# A nanobody against a helical face of a Bacteroidota RNA-binding protein

The nanobody covers a patch of this RNA-binding protein where helices lay out a floor of leucine, methionine and valine. A short loop borders one side, and charged side chains line the rim.

Target sequence: MNNLELKNLVNTFLKENKLEKGLLNIEVKKAWFELMNNGVANYTTDVSLRKKTLYIKLSSPALKEELSYGKEKLIKLINERLKENVVEKIILN

Starting nanobody: QLQLVESGGGLVQAGGSMRLSCAASRNIFLYEMGWHRQAPGKQRELVAKIIFSEANYADSVKGRFTISRDNTKNTVYLQMNSLKVEDTAVYYCAAERFSSDELYWGQGTQVTVSS

Modelled complex:
């Protein structure tokens, strides 16, 4: 395998991994808003996934506090909807 | 304290439909709401439950029963279609707060399905 062929394989690998991460972020955002009713959805200002940590921004301190007591339930509900163990931890900001 | 009041039960012929209602004394937004039933001589069993927008059903009622909620009316519904004699039971509304294990029950409403 020459140097040009190696560069192409590395670039293809990197592109596929970037695309896969992008698709996962979209699917996780969808899962959150599909799972939540309007009361939670209307106060959710951002949803992002980094590695296996889901970051949720909420504009309601009361809602943030209430959901913080049920993080394990949230993880279970989200992963069940995604049909795989995508999320291991939730941070509510 | 959360109070739950069921209504809508009664007598219905097999193959018919019936809608149960459960009125809550306060906002049910952060509660897992559910319907359970108890037939004579049997243990109380889960029929359907709903948390946020996620609904789950017992296998025996899938495709025939639908749970729904109206948070503006603090009310949960159970639409029961294609009723069978084995659906005869007392149906209980239940509520469990999302953040705790605190569980509340209604008084129950009788559903009788005649052949």
């Amino acid at each position: 395998m020459n140097n040009l062929e190696l560069k192409n394989l590395v670039n293809t690998f990197l592109k596929e991994n970037k695309l896969e991460k992008g698709l996962l972020n979209i699917e996780v955002k969808k899962a959150w808003f599909e799972l939540m009713n309007n009361g939670v959805a209307n106060y959710t200002t951002d949803v992002s996934l980094r590695k296996k940590t889901l970051y949720i921004k909420l504009s309601s301190p009361a809602l943030k506090e209430e959901l913080s007591y049920g993080k394990e339930k949230l993880i279970k509900l989200i992963n069940e909807r995604l049909k795989e163990n995508v999320v291991e931890k939730i941070i509510l900001n | 304290q959360l109070q739950l009041v069921e209504s809508g039960g009664g007598l219905v012929q097999a193959g018919g439909s019936m809608r149960l209602s459960c009125a809550a004394s306060r906002n049910i937004f952060l509660y897992e709401m559910g319907w359970h039933r108890q037939a004579p001589g049997k243990q109380r069993e889960l029929v359907a439950k709903i948390i946020f927008s996620e609904a789950n059903y017992a296998d025996s009622v899938k495709g025939r029963f639908t749970i729904s909620r109206d948070n503006t009316k603090n009310t949960v519904y159970l639409q029961m279609n294609s009723l069978k004699v084995e659906d005869t039971a007392v149906y209980y509304c239940a509520a469990e707060r999302f953040s705790s294990d605190e569980l509340y029950w209604g008084q129950g409403t009788q559903v009788t399905v005649s052949s």

Numbering runs sequentially along each chain, not by an antibody scheme. Nothing here is measured: the structures are models, and each outcome is a prediction from scoring the modeled interface. Every round makes its swaps in the template, the best nanobody so far.

## Round 1: F98->D

F98, in CDR3, lies against target L67, G70, K73 and L74, and its backbone hydrogen-bonds to K73. Aspartate is predicted to be damaging. The model cannot place this variant reliably, probably because a small charged group suits the leucines poorly.

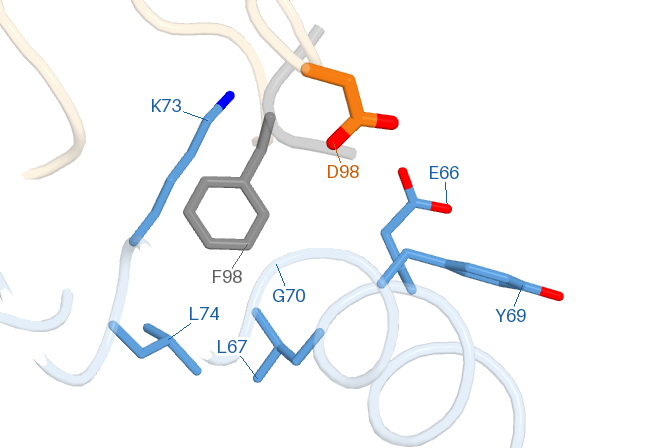
F98->D laid onto the template's pose near target L67, K73 and L74, with the old side chain gray, the new one orange and target residues blue. Only one of the repeated predictions is pictured each time, with dashes for its possible hydrogen bonds; some don't hold up in repeat predictions, and the text doesn't count them.

## Round 2: F52->Y

F52, in CDR2, nestles among target M36, V40 and L74. Tyrosine ranks lower, and its pose is uncertain. Only a hydroxyl is added, which suggests that this greasy site has no room or partner for it.

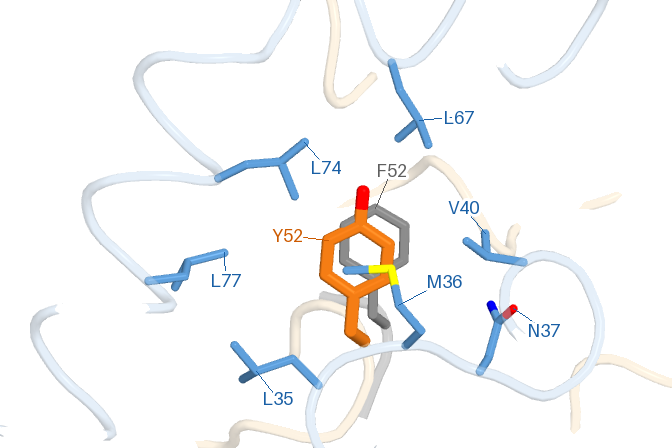
F52->Y among target M36, V40 and L74.

## Round 3: F98->R

Arginine replaces the ring that covers target L67, G70, K73 and L74. By the model, the variant is less likely to bind. No dependable pose emerges; as with aspartate, trading an aromatic face for a charge is the likely cost.

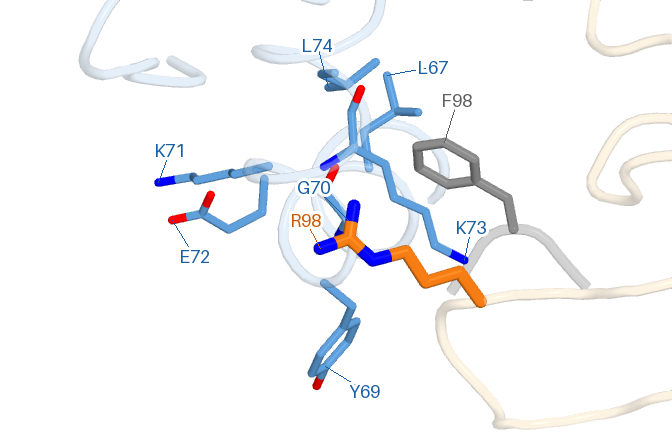
F98->R laid onto the template's pose near target L67, G70, K73 and L74.

## Round 4: F52->Y + E96->D + F98->Y

Both rings on the hydrophobic floor gain hydroxyls, while CDR3's E96, which grazes target K73, is shortened. The combination is inferior by the score and has no clear pose. Y52 was unfavorable alone and could be enough to explain this.

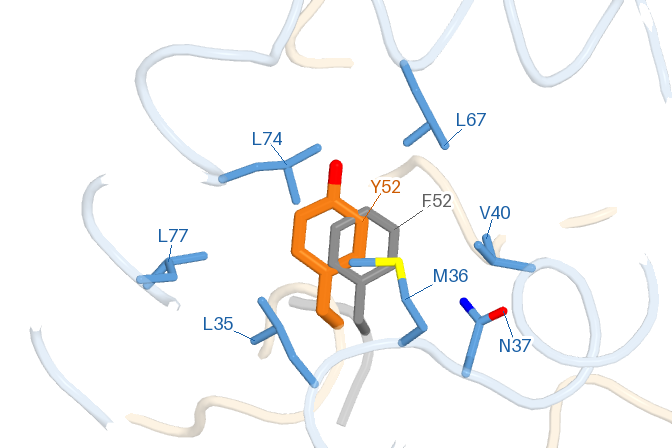
The F52->Y swap of this set, near target M36, V40 and L74.

## Round 5: L30->F

L30, in CDR1, rests against target L63 and E66. Phenylalanine is predicted to be tolerated, ranking about level, and the template stays. The ring meets the same residues, so its extra bulk apparently adds little.

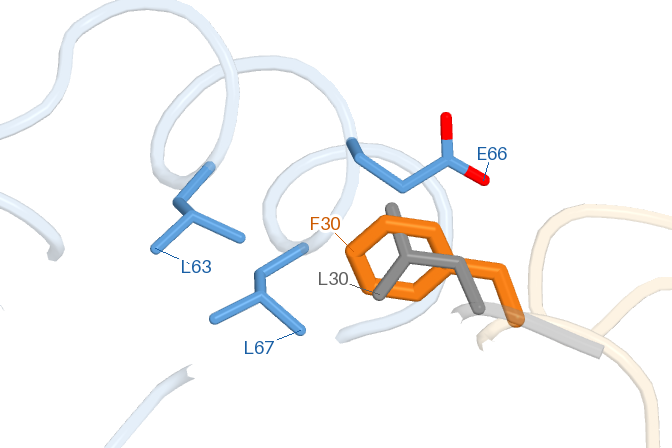
L30->F beside target L63, E66 and L67.

## Round 6: F29->Q + R97->T + F98->W

F29 in CDR1 touches target G39, R97 in CDR3 forms a salt bridge with target E66, and F98 covers the helix around target G70. Together the swaps are predicted to be harmless but bring no gain, so none is kept.

Q29 only brushes target G39 and V40, T97 has no lasting partner, and binder F52 loses target V40. W98 retains the old ring's packing and hydrogen-bonds to the backbone of target E66. Gains may be offsetting losses, but the effects cannot be separated.

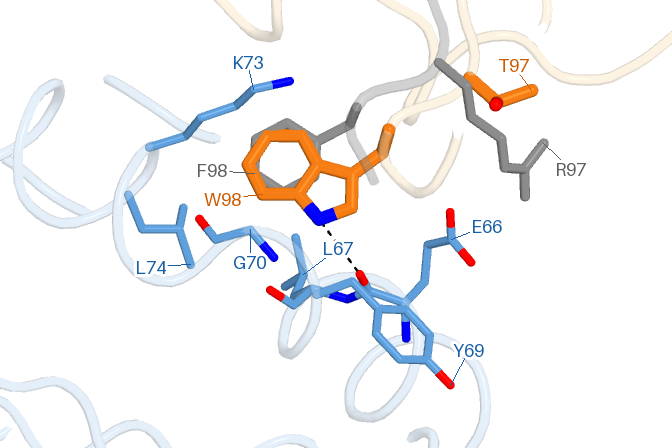
F98->W and R97->T near target E66, L67, G70 and K73.

## Round 7: F29->L

This time F29, which sits against G39 in the target loop, changes alone. Leucine ranks higher and enters the template. It keeps that contact, and its backbone gains a hydrogen bond to target N37. The smaller side chain plausibly lets CDR1 settle closer to the loop.

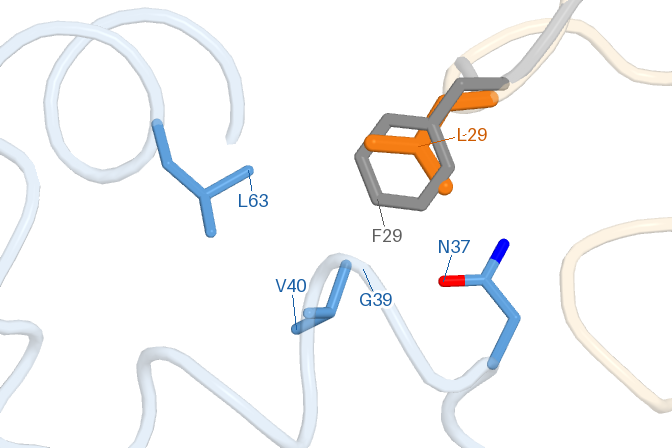
F29->L beside target N37, G39 and V40.

## Round 8: L29->D + F52->R + F98->R

Charges replace L29 at the target loop and both phenylalanines over the target's leucines. The set is predicted to be severely damaging. The model finds no convincing arrangement, likely because burying charges on this surface costs them their water with little in return.

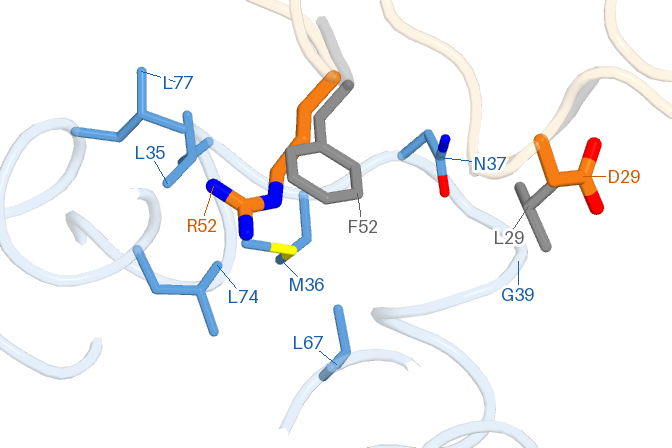
F52->R and L29->D laid onto the template's pose near target M36, G39 and L74.

## Round 9: E96->G

E96 makes only glancing contact with target K73. Glycine is predicted to be advantageous and is carried forward.

G96 has no steady contact of its own. Elsewhere, binder L29 and F52 now reach target N38, with L29 adding a backbone hydrogen bond to it, while binder S53 loses its bond to the backbone of target M36. The effect looks indirect, perhaps a change in CDR3 that reseats the nanobody.

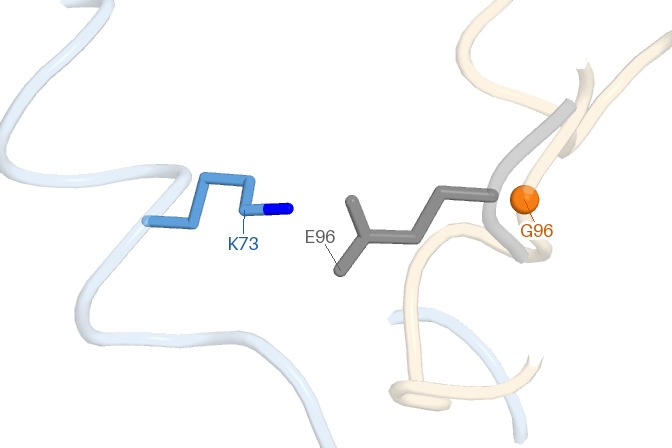
E96->G near target K73.

## Round 10: E54->K

E54, in CDR2, leans on target L77 and forms a salt bridge with target R81. Reversing its charge is predicted to be harmful. K54 pairs with target E80 instead, but binder L29 and F52 let go of target N38. The new bridge seemingly fails to repay those losses in this template.

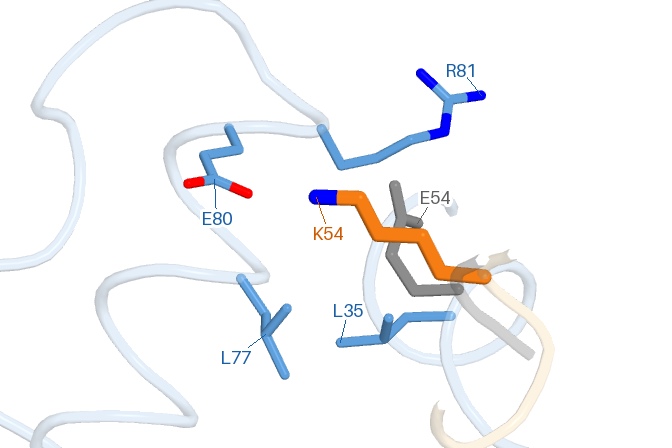
E54->K near target L77, E80 and R81.

## Round 11: F52->A

F52 is now surrounded by target L35, M36, N38, V40, L67, L74 and L77. Alanine ranks far lower, with no trustworthy pose. A methyl group presumably leaves the center of the interface unfilled.

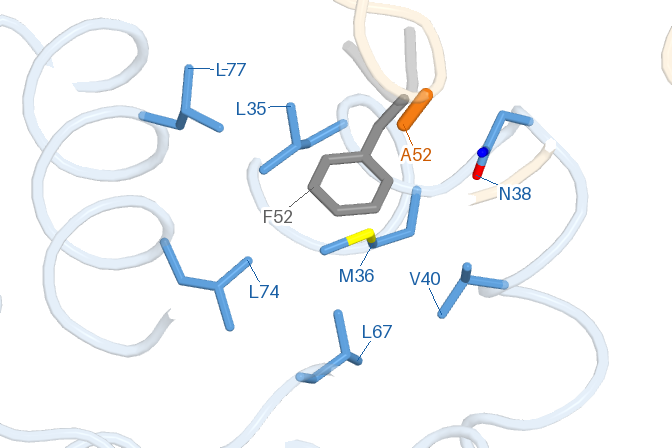
F52->A laid onto the template's pose among target L35, M36, L74 and L77.

## Round 12: R97->D

R97 holds the salt bridge to target E66. With aspartate there, the model rates the nanobody much less likely to bind. The pose is unresolved, but turning an attraction into repulsion between acids is a reasonable explanation.

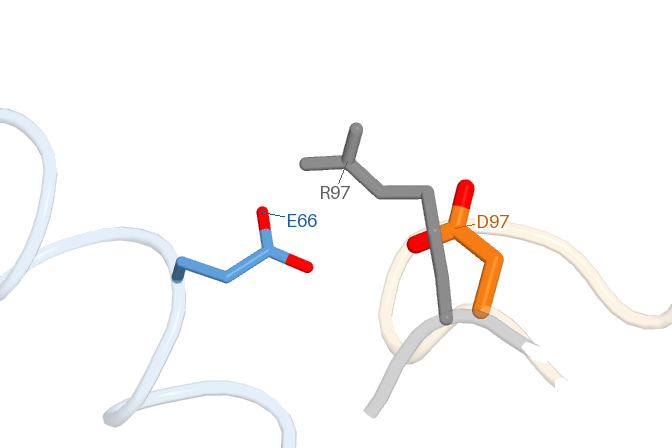
R97->D laid onto the template's pose beside target E66.

## Round 13: L29->F

L29 lies along target N38, G39 and V40, its backbone bonded to N38. Restoring phenylalanine is far inferior by the score.

The ring touches only target G39. Binder F52, S53 and framework N71 all lose contacts with target N38, although binder E54 picks up target L35. The bulkier residue appears to hold the loop away from several parts of the nanobody at once.

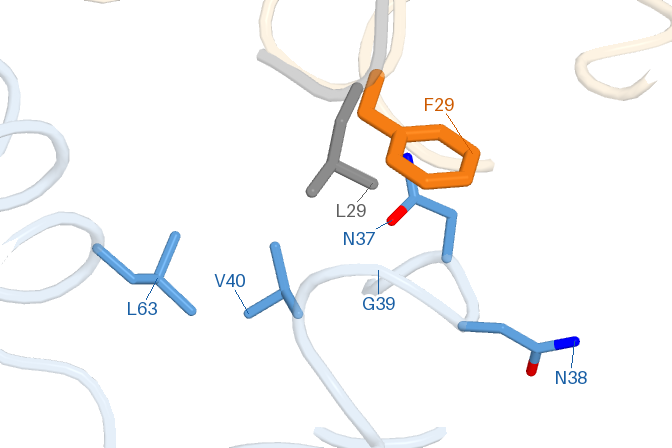
L29->F beside target N38, G39 and V40.

## Round 14: F52->L + E54->Q + S99->M

F52 fills the hydrophobic center, E54 pairs with target R81, and S99 in CDR3 touches target Y69. This variant ranks far below the template and cannot be placed with confidence. Losing the ring is a plausible cause, though the other swaps may share the blame.

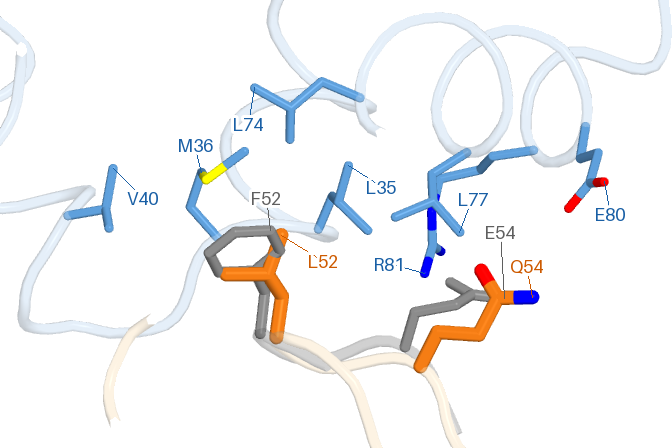
F52->L and E54->Q near target M36, L77 and R81.

## Round 15: E54->K + G96->R + R97->Y

E54 and R97 form salt bridges with target R81 and E66 respectively, while G96 has no stable partner. The combination is predicted to be helpful and becomes the template.

K54 bridges to target E80, Y97 hydrogen-bonds to target E66, and binder F98 gains contact with E66 too. R96 makes no lasting contact. K54 alone ranked lower, but here the contacts with target N38 survive, so the CDR3 swaps may help accommodate it. No single swap can take the credit.

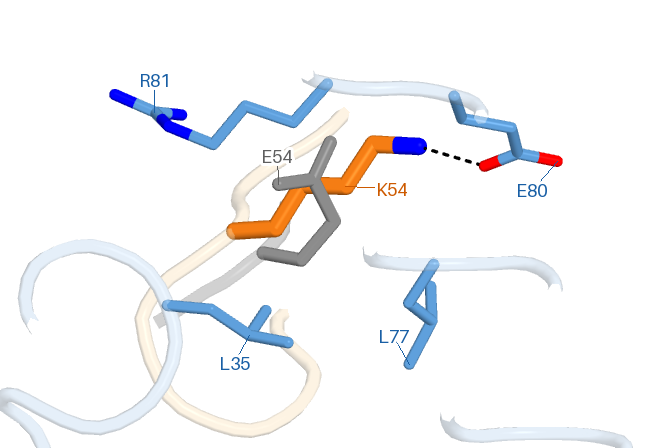
The E54->K swap of this set, near target L77, E80 and R81.

## Round 16: F52->H

F52 sits among target L35, M36, N38, L67, L74 and L77. Histidine is predicted to be very harmful, and the template stands. No reliable pose remains, suggesting that a smaller, polar ring cannot substitute here.

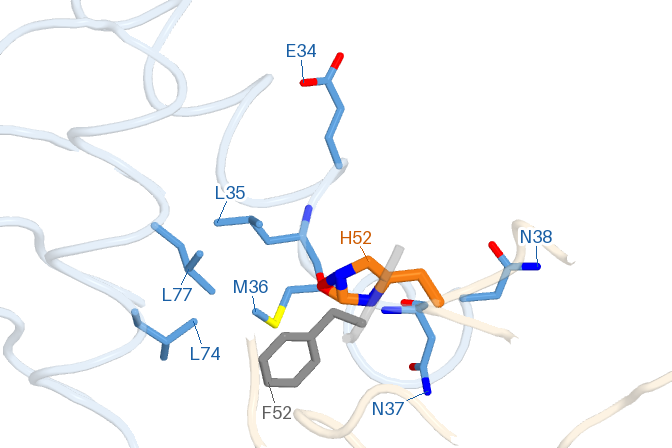
F52->H among target L35, M36, N38 and L74.

## The final design: F29->L + E54->K + E96->R + R97->Y

The round 15 template is the best overall. It ranks far higher than the start, and its interface is confidently predicted.

Final nanobody: QLQLVESGGGLVQAGGSMRLSCAASRNILLYEMGWHRQAPGKQRELVAKIIFSKANYADSVKGRFTISRDNTKNTVYLQMNSLKVEDTAVYYCAARYFSSDELYWGQGTQVTVSS

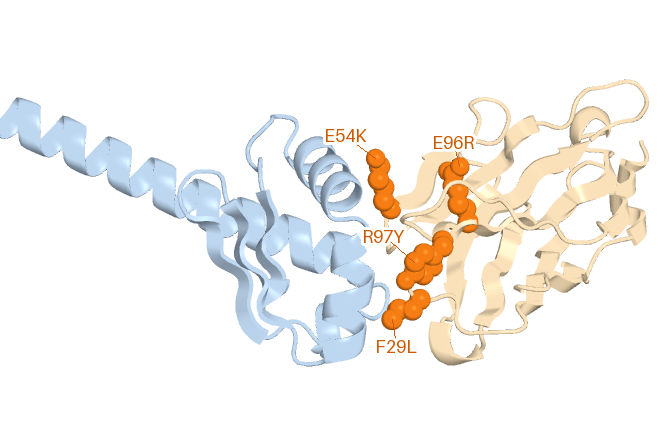
The whole final complex, with the target pale blue, the binder pale orange and side chains that differ from the start as orange spheres.

## What this target wants

The predictions favor hydrophobic rings at binder positions 52 and 98. At 52, every variant without phenylalanine ranks lower, even with tyrosine. At 98, either charge is unfavorable, while tryptophan is tolerated in one combination. Binder L30 and I51 extend the hydrophobic contact, and position 30 also accepts phenylalanine.

Against the target loop, the model prefers leucine to phenylalanine at binder position 29, with binder L29, S53 and N71 hydrogen-bonding to target N38. At the rim, it favors a partner for target E66 at position 97, either arginine or tyrosine. Position 54 can pair glutamate with target R81 or lysine with target E80, but lysine comes out ahead only alongside R96 and Y97. Position 96 seems to act indirectly.

By these predictions, the things to avoid are charges on the hydrophobic floor, a smaller or more polar residue at 52, an acid facing target E66, and swaps that pull the binder off target N38.